# Shaping a minibinder against a Streptomyces heme-binding protein

The target was a heme-binding protein from Streptomyces, or possibly one domain of it. Its site combined helices, loops and a short stretch of strand, with hydrophobic patches, exposed backbone and scattered charges. The 71-residue minibinder met it mainly through its first helix.

Target sequence: MTTVEQLGATVTETRTITLAGAQQGITAALRKAEELGARVAIVVLDAGGHVQALARMDGAPAVATSVAQNKASTALVVRTPTNEFAEAIKQDAVLVSSLASQPGMALFSGGLPLVSDGTPVGSIGVSGGMGDEDLNVAQAGAAAIV

Starting binder: SLFDNLKNPVVQMQLYEYFNLLLKDKKKKKGDEKIIKEAEEIFEELGEEVRFNHDPEKVKSLMKKFLKVIQ

Predicted structure:
Amino acid sequence: MTTVEQLGATVTETRTITLAGAQQGITAALRKAEELGARVAIVVLDAGGHVQALARMDGAPAVATSVAQNKASTALVVRTPTNEFAEAIKQDAVLVSSLASQPGMALFSGGLPLVSDGTPVGSIGVSGGMGDEDLNVAQAGAAAIV
Amino acid sequence: SLFDNLKNPVVQMQLYEYFNLLLKDKKKKKGDEKIIKEAEEIFEELGEEVRFNHDPEKVKSLMKKFLKVIQ
Repeated sequence: MTTVEQLGATVTETRTITLAGAQQGITAALRKAEELGARVAIVVLDAGGHVQALARMDGAPAVATSVAQNKASTALVVRTPTNEFAEAIKQDAVLVSSLASQPGMALFSGGLPLVSDGTPVGSIGVSGGMGDEDLNVAQAGAAAIV
Repeated sequence: SLFDNLKNPVVQMQLYEYFNLLLKDKKKKKGDEKIIKEAEEIFEELGEEVRFNHDPEKVKSLMKKFLKVIQ
């Protein structure tokens, strides 16, 4: 019997997407992008925010890779699709400018949390498309994973 | 300001995606067809610039032009 006061468990488990899951999501997302005629970058992050898999289509702009990763990072942290934040802030151009400049932040359509049994296990981000293409591609990838 | 960090191509593309949201919002509100068409032409040129050229002065000029048209 220790007299030291315990604050609770000192470690816990974290569920995260596997490489196989990430590759399956990338494959489905790429198929959707081809269907739409979109040229995108796709990033899947694990639950810790590390890149699990990444694909950039031939002809997709190189900058799209960084933006896709930012979308995935944002969605993972806030546990919410990035387009929902975009709608909330769209009327405040100063806030949009400030947040667009933050490292690892992207608030616009194409980032989705990957949730399994109520727990985020990773995220997916897509950039380089037009209109709703990034969201549609991200949704196709997410559906193949969770 | 909206234009303060346009040297960074990541910022350029993220603001381009913001402009897409503004354009979609204008279309939802049944904006003038000529205004929407003009905005779309500018938006397409902006899209090419932020993807491949990244010239901050050109991006800034196109963004100002877009905002003037859609308000």

All structures and binding effects here are computed estimates, plausible but never measured. Each trial mutated the binder and was compared with the baseline, the best design up to that point.

## The first helix against the target's loops

Trial 1, L21E/D25G, left predicted binding about the same, and the baseline stayed. Binder L21 had packed on target A86 and K90, while the glutamate lay against target F108, near the like charge of E87. Glycine gave up the salt bridge from binder D25 to target K90, and binder Y18 gained contact with target A93. The bridge appeared dispensable in this combination.

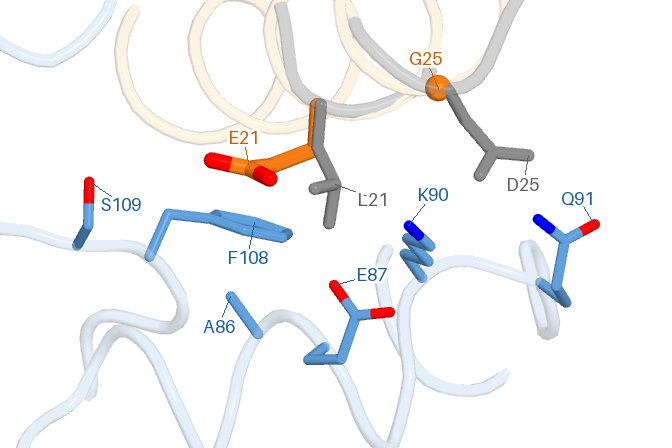
L21E/D25G near target A86, E87, K90 and F108, with old side chains gray, new ones orange and target residues blue. The close-ups each come from a single predicted structure, whose polar contacts are dashed; some don't hold up in repeat predictions, and the text doesn't count them.

In trial 2, V10A/L21Y underperformed in silico and was dropped. Binder V10 had rested on target V63, and L21 on target A86 and K90. Alanine offers less hydrophobic surface and tyrosine needs more room, but the variant could not be placed reliably, so neither explanation could be checked.

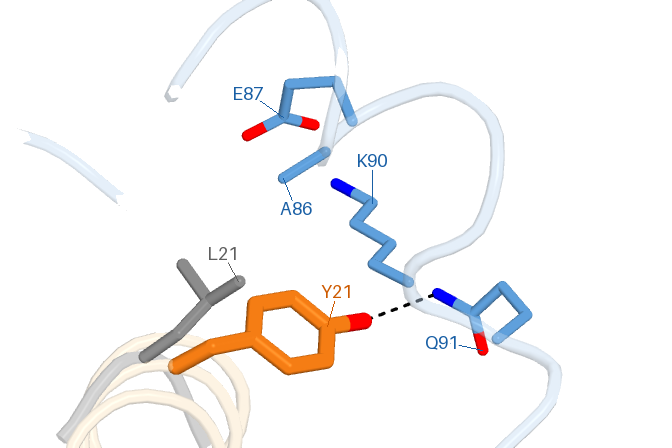
L21Y beside target A86, E87, K90 and Q91.

Predicted binding was weaker with Y18V/G31D in trial 3, and the pair was discarded. Binder Y18 had hydrogen-bonded to the backbone of target K90 and packed against K90, V96 and F108, whereas binder G31 lay in a loop without lasting target contact. The new pose was uncertain, but valine has neither tyrosine's reach nor its hydroxyl, a plausible cause.

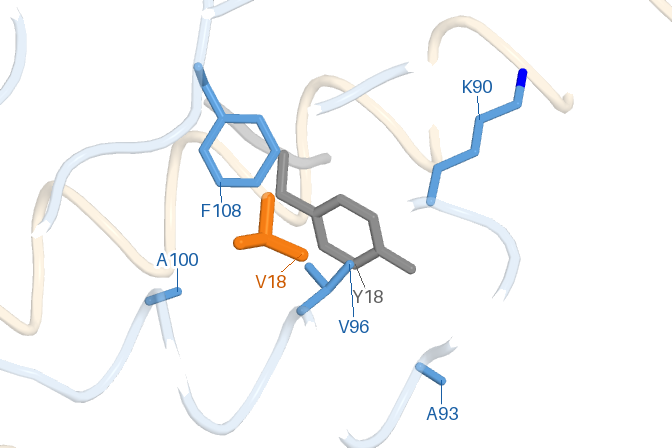
Y18V among target K90, A93, V96 and F108.

Trial 4, E17M/L21D, was expected to reduce affinity and was not kept. Binder E17 had formed a salt bridge with target K71, hydrogen-bonded to S127 and touched F108, close to the negative D134. Methionine cannot form that bridge, and aspartate put a short, charged group where binder L21 had packed. No dependable complex emerged to show which mattered.

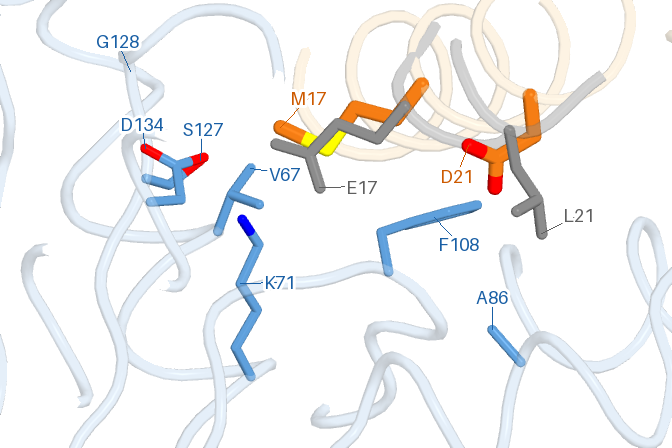
E17M/L21D with target K71, A86, F108, S127 and D134.

Q14F/K24E, in trial 5, was predicted to be severely damaging and was rejected, its binding mode unresolved. Binder Q14 had hydrogen-bonded to target N70 and the backbone of A100 and M105, which phenylalanine's ring cannot do. Binder K24 had paired with target D132, so glutamate could have turned attraction into repulsion. Either change might explain the loss.

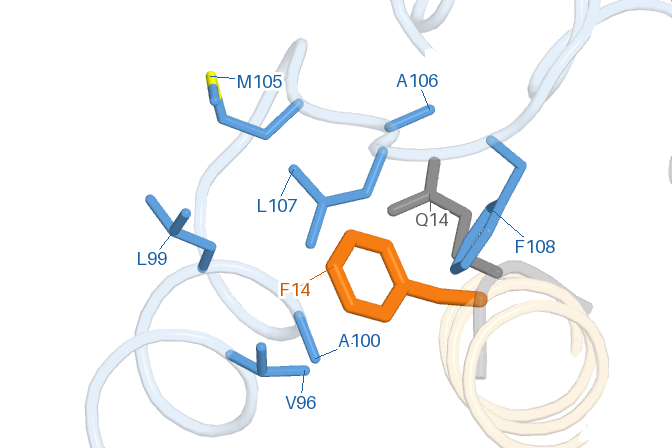
Q14F beside target A100, M105, A106 and F108.

## The middle of the site and the binder's N-terminal loop

Trial 6, Y16L/E17N, gave stronger predicted binding and became the baseline. Binder Y16 had made no persistent contact, and leucine only grazed target M130. Asparagine at 17 kept the contact with target F108, shedding the bonds to K71 and S127 along with the charge near D134.

Elsewhere, binder P9, V10 and M13 gained packing on target V63, V67 and P61, respectively. Binder Q14 lost its contacts with target V67 and N70, and binder R51 its bond to target G129. A shorter residue at 17 may have let the helix settle differently, although the two mutations were not separated.

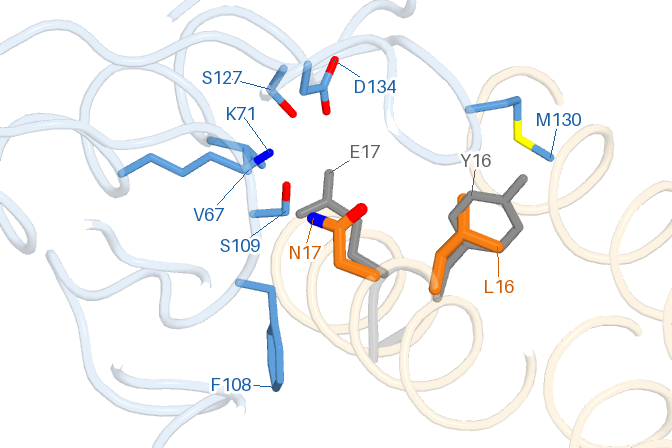
Y16L/E17N near target K71, F108, S127, M130 and D134.

In trial 7, N5H/S61E was predicted to be tolerated, with no clear gain, so the baseline stood. Histidine replaced binder N5's hydrogen bond to target S101 with packing on the same residue, while binder position 61 stayed off the target. Binder V11 gained packing on target A100, and Q14 on target F108. That hydrogen bond seemed replaceable.

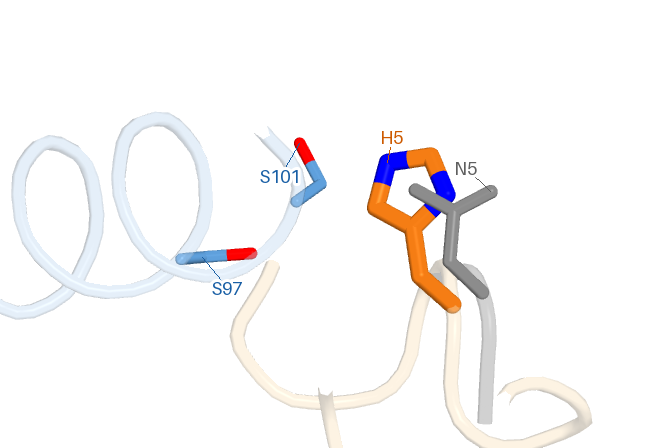
N5H next to target S97 and S101.

Predicted binding fell sharply with L2E/Q14M in trial 8, and neither mutation was retained. Binder L2 had covered target A93 and S97, a largely nonpolar contact ill suited to a charge. Binder Q14 by now hydrogen-bonded to the backbone of target A100, M105 and L107, a role methionine could not fill. Without a credible pose, both remained suspects.

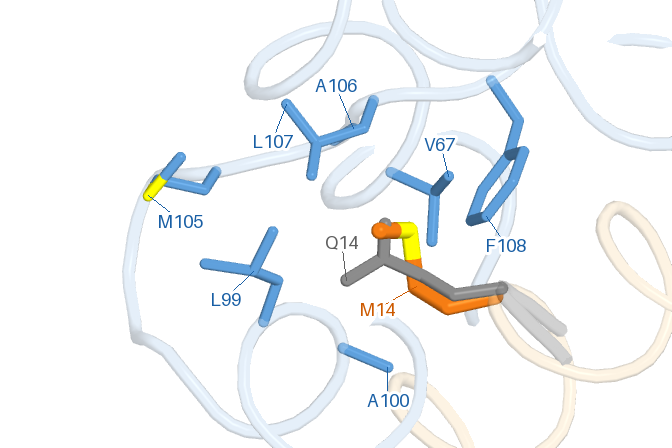
Q14M beside target A100, M105, A106 and L107.

Trial 9, V11R/L21M, underperformed in silico and was set aside. Binder V11 had brushed target A100 and S101, and L21 had packed on target A86, E87 and K90. Methionine is a fairly mild substitute for leucine, so crowding by the long, charged arginine was a reasonable guess, though the modelled placement was too uncertain to confirm it.

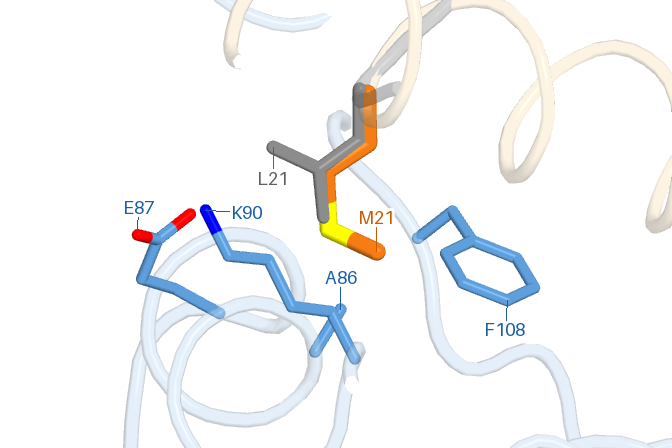
L21M near target A86, E87, K90 and F108.

N17R/D25N was expected to reduce affinity greatly in trial 10 and was abandoned, with no trustworthy pose. Binder N17 had touched target F108, and arginine would bring bulk and positive charge near target K71. Asparagine at 25 removed the salt bridge to target K90. Since trial 1 had tolerated losing that bridge, suspicion leaned toward the arginine.

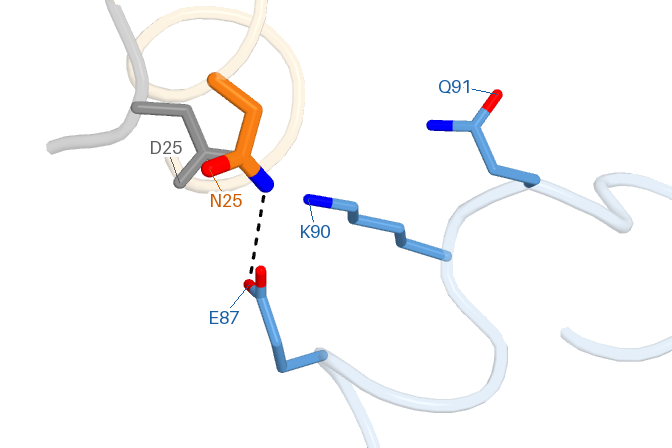
D25N beside target E87, K90 and Q91.

## The rim of the site and its neighboring contacts

In trial 11, Y18M/N20Q made predicted binding much weaker, and the baseline was kept. Methionine removed the ring and hydroxyl through which binder Y18 engaged target K90, V96 and F108. Glutamine lengthened binder N20, which had hydrogen-bonded to the backbone of target G131. The complex was poorly defined, but the result echoed the earlier replacement of Y18.

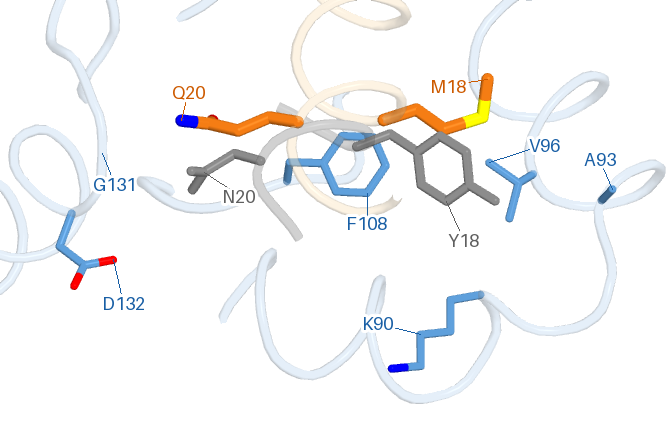
Y18M/N20Q with target K90, V96, F108, G131 and D132.

Trial 12, L21Y/F43Y, performed on a par with the baseline in silico and was not adopted. Tyrosine at 21 exchanged leucine's contact with target A86 for one with F108, still packed on E87 and K90, and hydrogen-bonded to E87. On the binder's second helix, Y43 kept phenylalanine's contact with target M130 and added a bond to the G131 backbone.

Binder D25 lost its packing on target K90 and moved away from E87, so the new bonds came amid other shifts. Tyrosine could evidently fit at 21, which pointed toward V10A in trial 2, albeit on a different baseline.

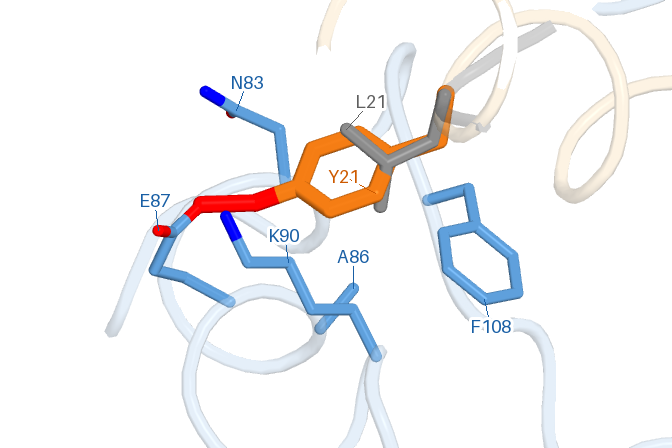
L21Y among target A86, E87, K90 and F108.

L22A/K24Y was predicted to be highly damaging in trial 13 and went no further. Tyrosine removed the charge that paired binder K24 with target D132. Binder L22 had no stable target contact, but shrinking it could have loosened the binder's own fold. No reliable pose was available to distinguish these possibilities.

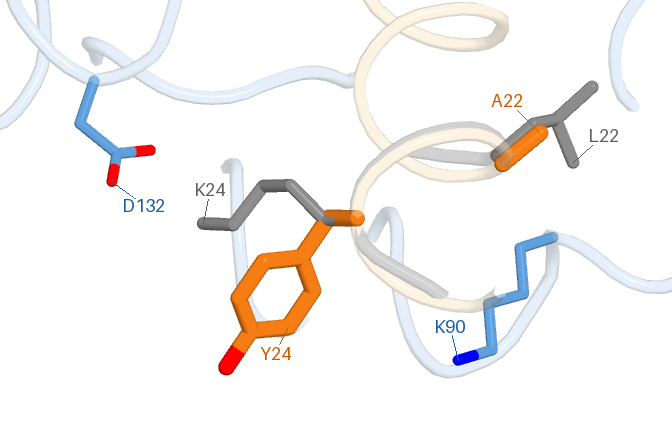
L22A/K24Y, laid onto the earlier design's pose, with target K90 and D132.

Trial 14, N5Q/L15S, fell far below the baseline in silico and was discarded, its position on the target unclear. Binder N5 had hydrogen-bonded to target S101, and L15 had only skimmed target V96 and A100. These modest contacts did not explain so large a loss. With histidine tolerated at 5, serine at 15 may have weakened the helix or its packing within the binder.

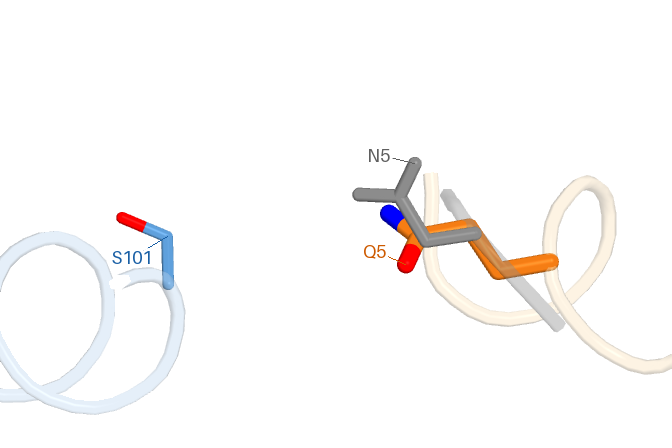
N5Q next to target S101.

In trial 15, N17D/K29E was expected to enhance affinity, and both mutations entered the baseline. Aspartate kept asparagine's contact with target F108 and restored the salt bridge to K71, despite lying near D134. Binder position 29 had no regular target contact before or after. The bridge, now made by a shorter side chain than the original glutamate, was the likelier explanation, though an indirect effect of K29E remained possible.

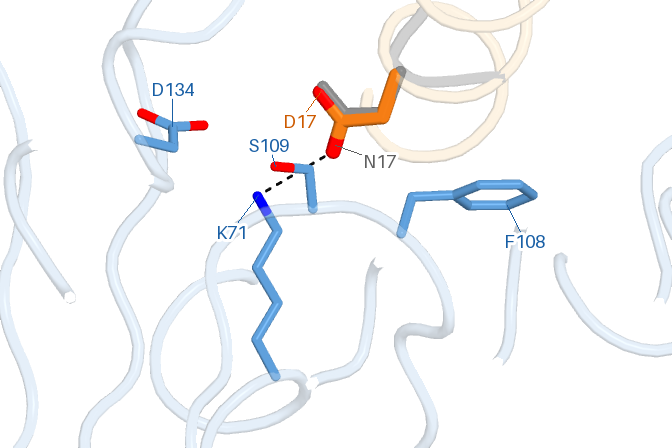
N17D among target K71, F108, S109 and D134.

Trial 16, N20Y/F43Y, was predicted to be advantageous and became the new baseline. Tyrosine at 20 gave up asparagine's bond to the target G131 backbone, but packed across G131 and D132 and hydrogen-bonded to D132. Binder Y43 stayed on target M130 and bonded to the G131 backbone. F43Y had brought no net gain alongside L21Y, so the benefit may have come from Y20 or from the two tyrosines together.

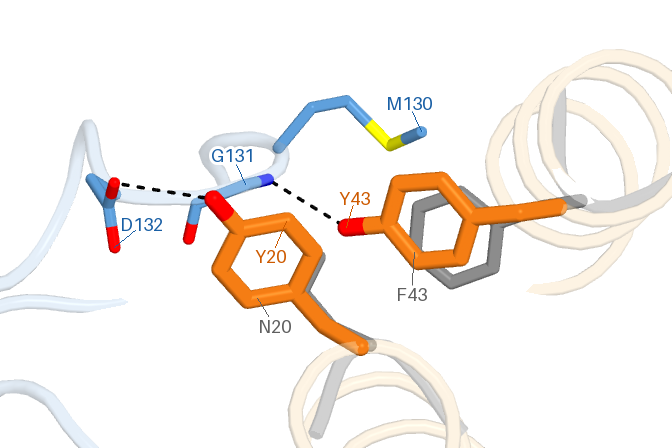
N20Y/F43Y against target M130, G131 and D132.

Predicted binding was far weaker with M13S/Q14W in trial 17, and the baseline remained. Binder M13 had packed on target P61, V63 and V67, whereas serine made only glancing contact with V63, V67 and S127. Tryptophan at 14 spread over target V96, L99, A100, A106, L107 and F108 but lost glutamine's backbone hydrogen bonds. Binder N5 also lost its bond to target S101. The added hydrophobic contact apparently could not offset these combined losses.

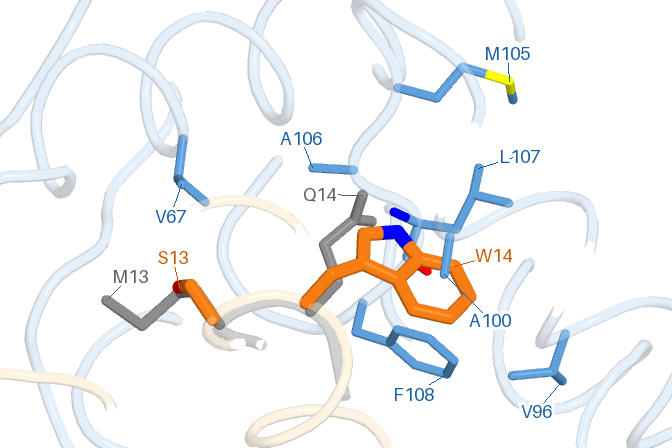
M13S/Q14W with target V67, V96, A100, M105, L107 and F108.

## What the target asks of a binder

The best design came from trial 16 and carried Y16L, E17D, N20Y, K29E and F43Y relative to the start. It far outperformed the starting binder in silico, with a confidently modelled interface.

Final binder: SLFDNLKNPVVQMQLLDYFYLLLKDKKKEKGDEKIIKEAEEIYEELGEEVRFNHDPEKVKSLMKKFLKVIQ

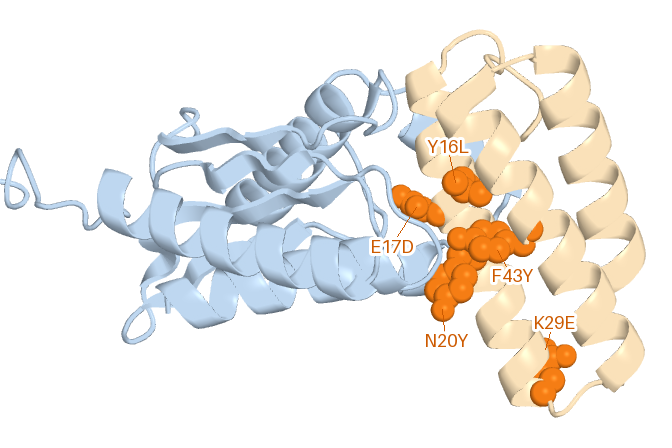
The final complex, with the target pale blue, the binder pale orange and side chains differing from the start as orange spheres.

Because mutations came in pairs, preferences at single positions were inferences. At the center, the predictions favored binder Q14, whose amide bonded to the backbone of target A100, M105 and L107, and binder Y18, whose ring and hydroxyl reached target K90, V96 and F108. Position 17 did best with a short polar residue, particularly aspartate facing target K71.

On one flank, the predictions favored hydrophobic binder V10 and M13 over the target's P61, V63 and V67 patch, while binder L2 covered target A93, V96 and S97. At the rim, they favored binder Y20 and Y43 along target M130 to D132, with a positive K24 paired with D132. Binder positions 5, 21 and 25 accepted some substitutions.

The changes to avoid, by these predictions, were nonpolar replacements for binder Q14, loss of Y18 or of the charge on K24, and arginine at 11 or 17. Shrinking binder V10, M13, L15 or L22, or putting a charge at L2, also accompanied weaker predicted binding.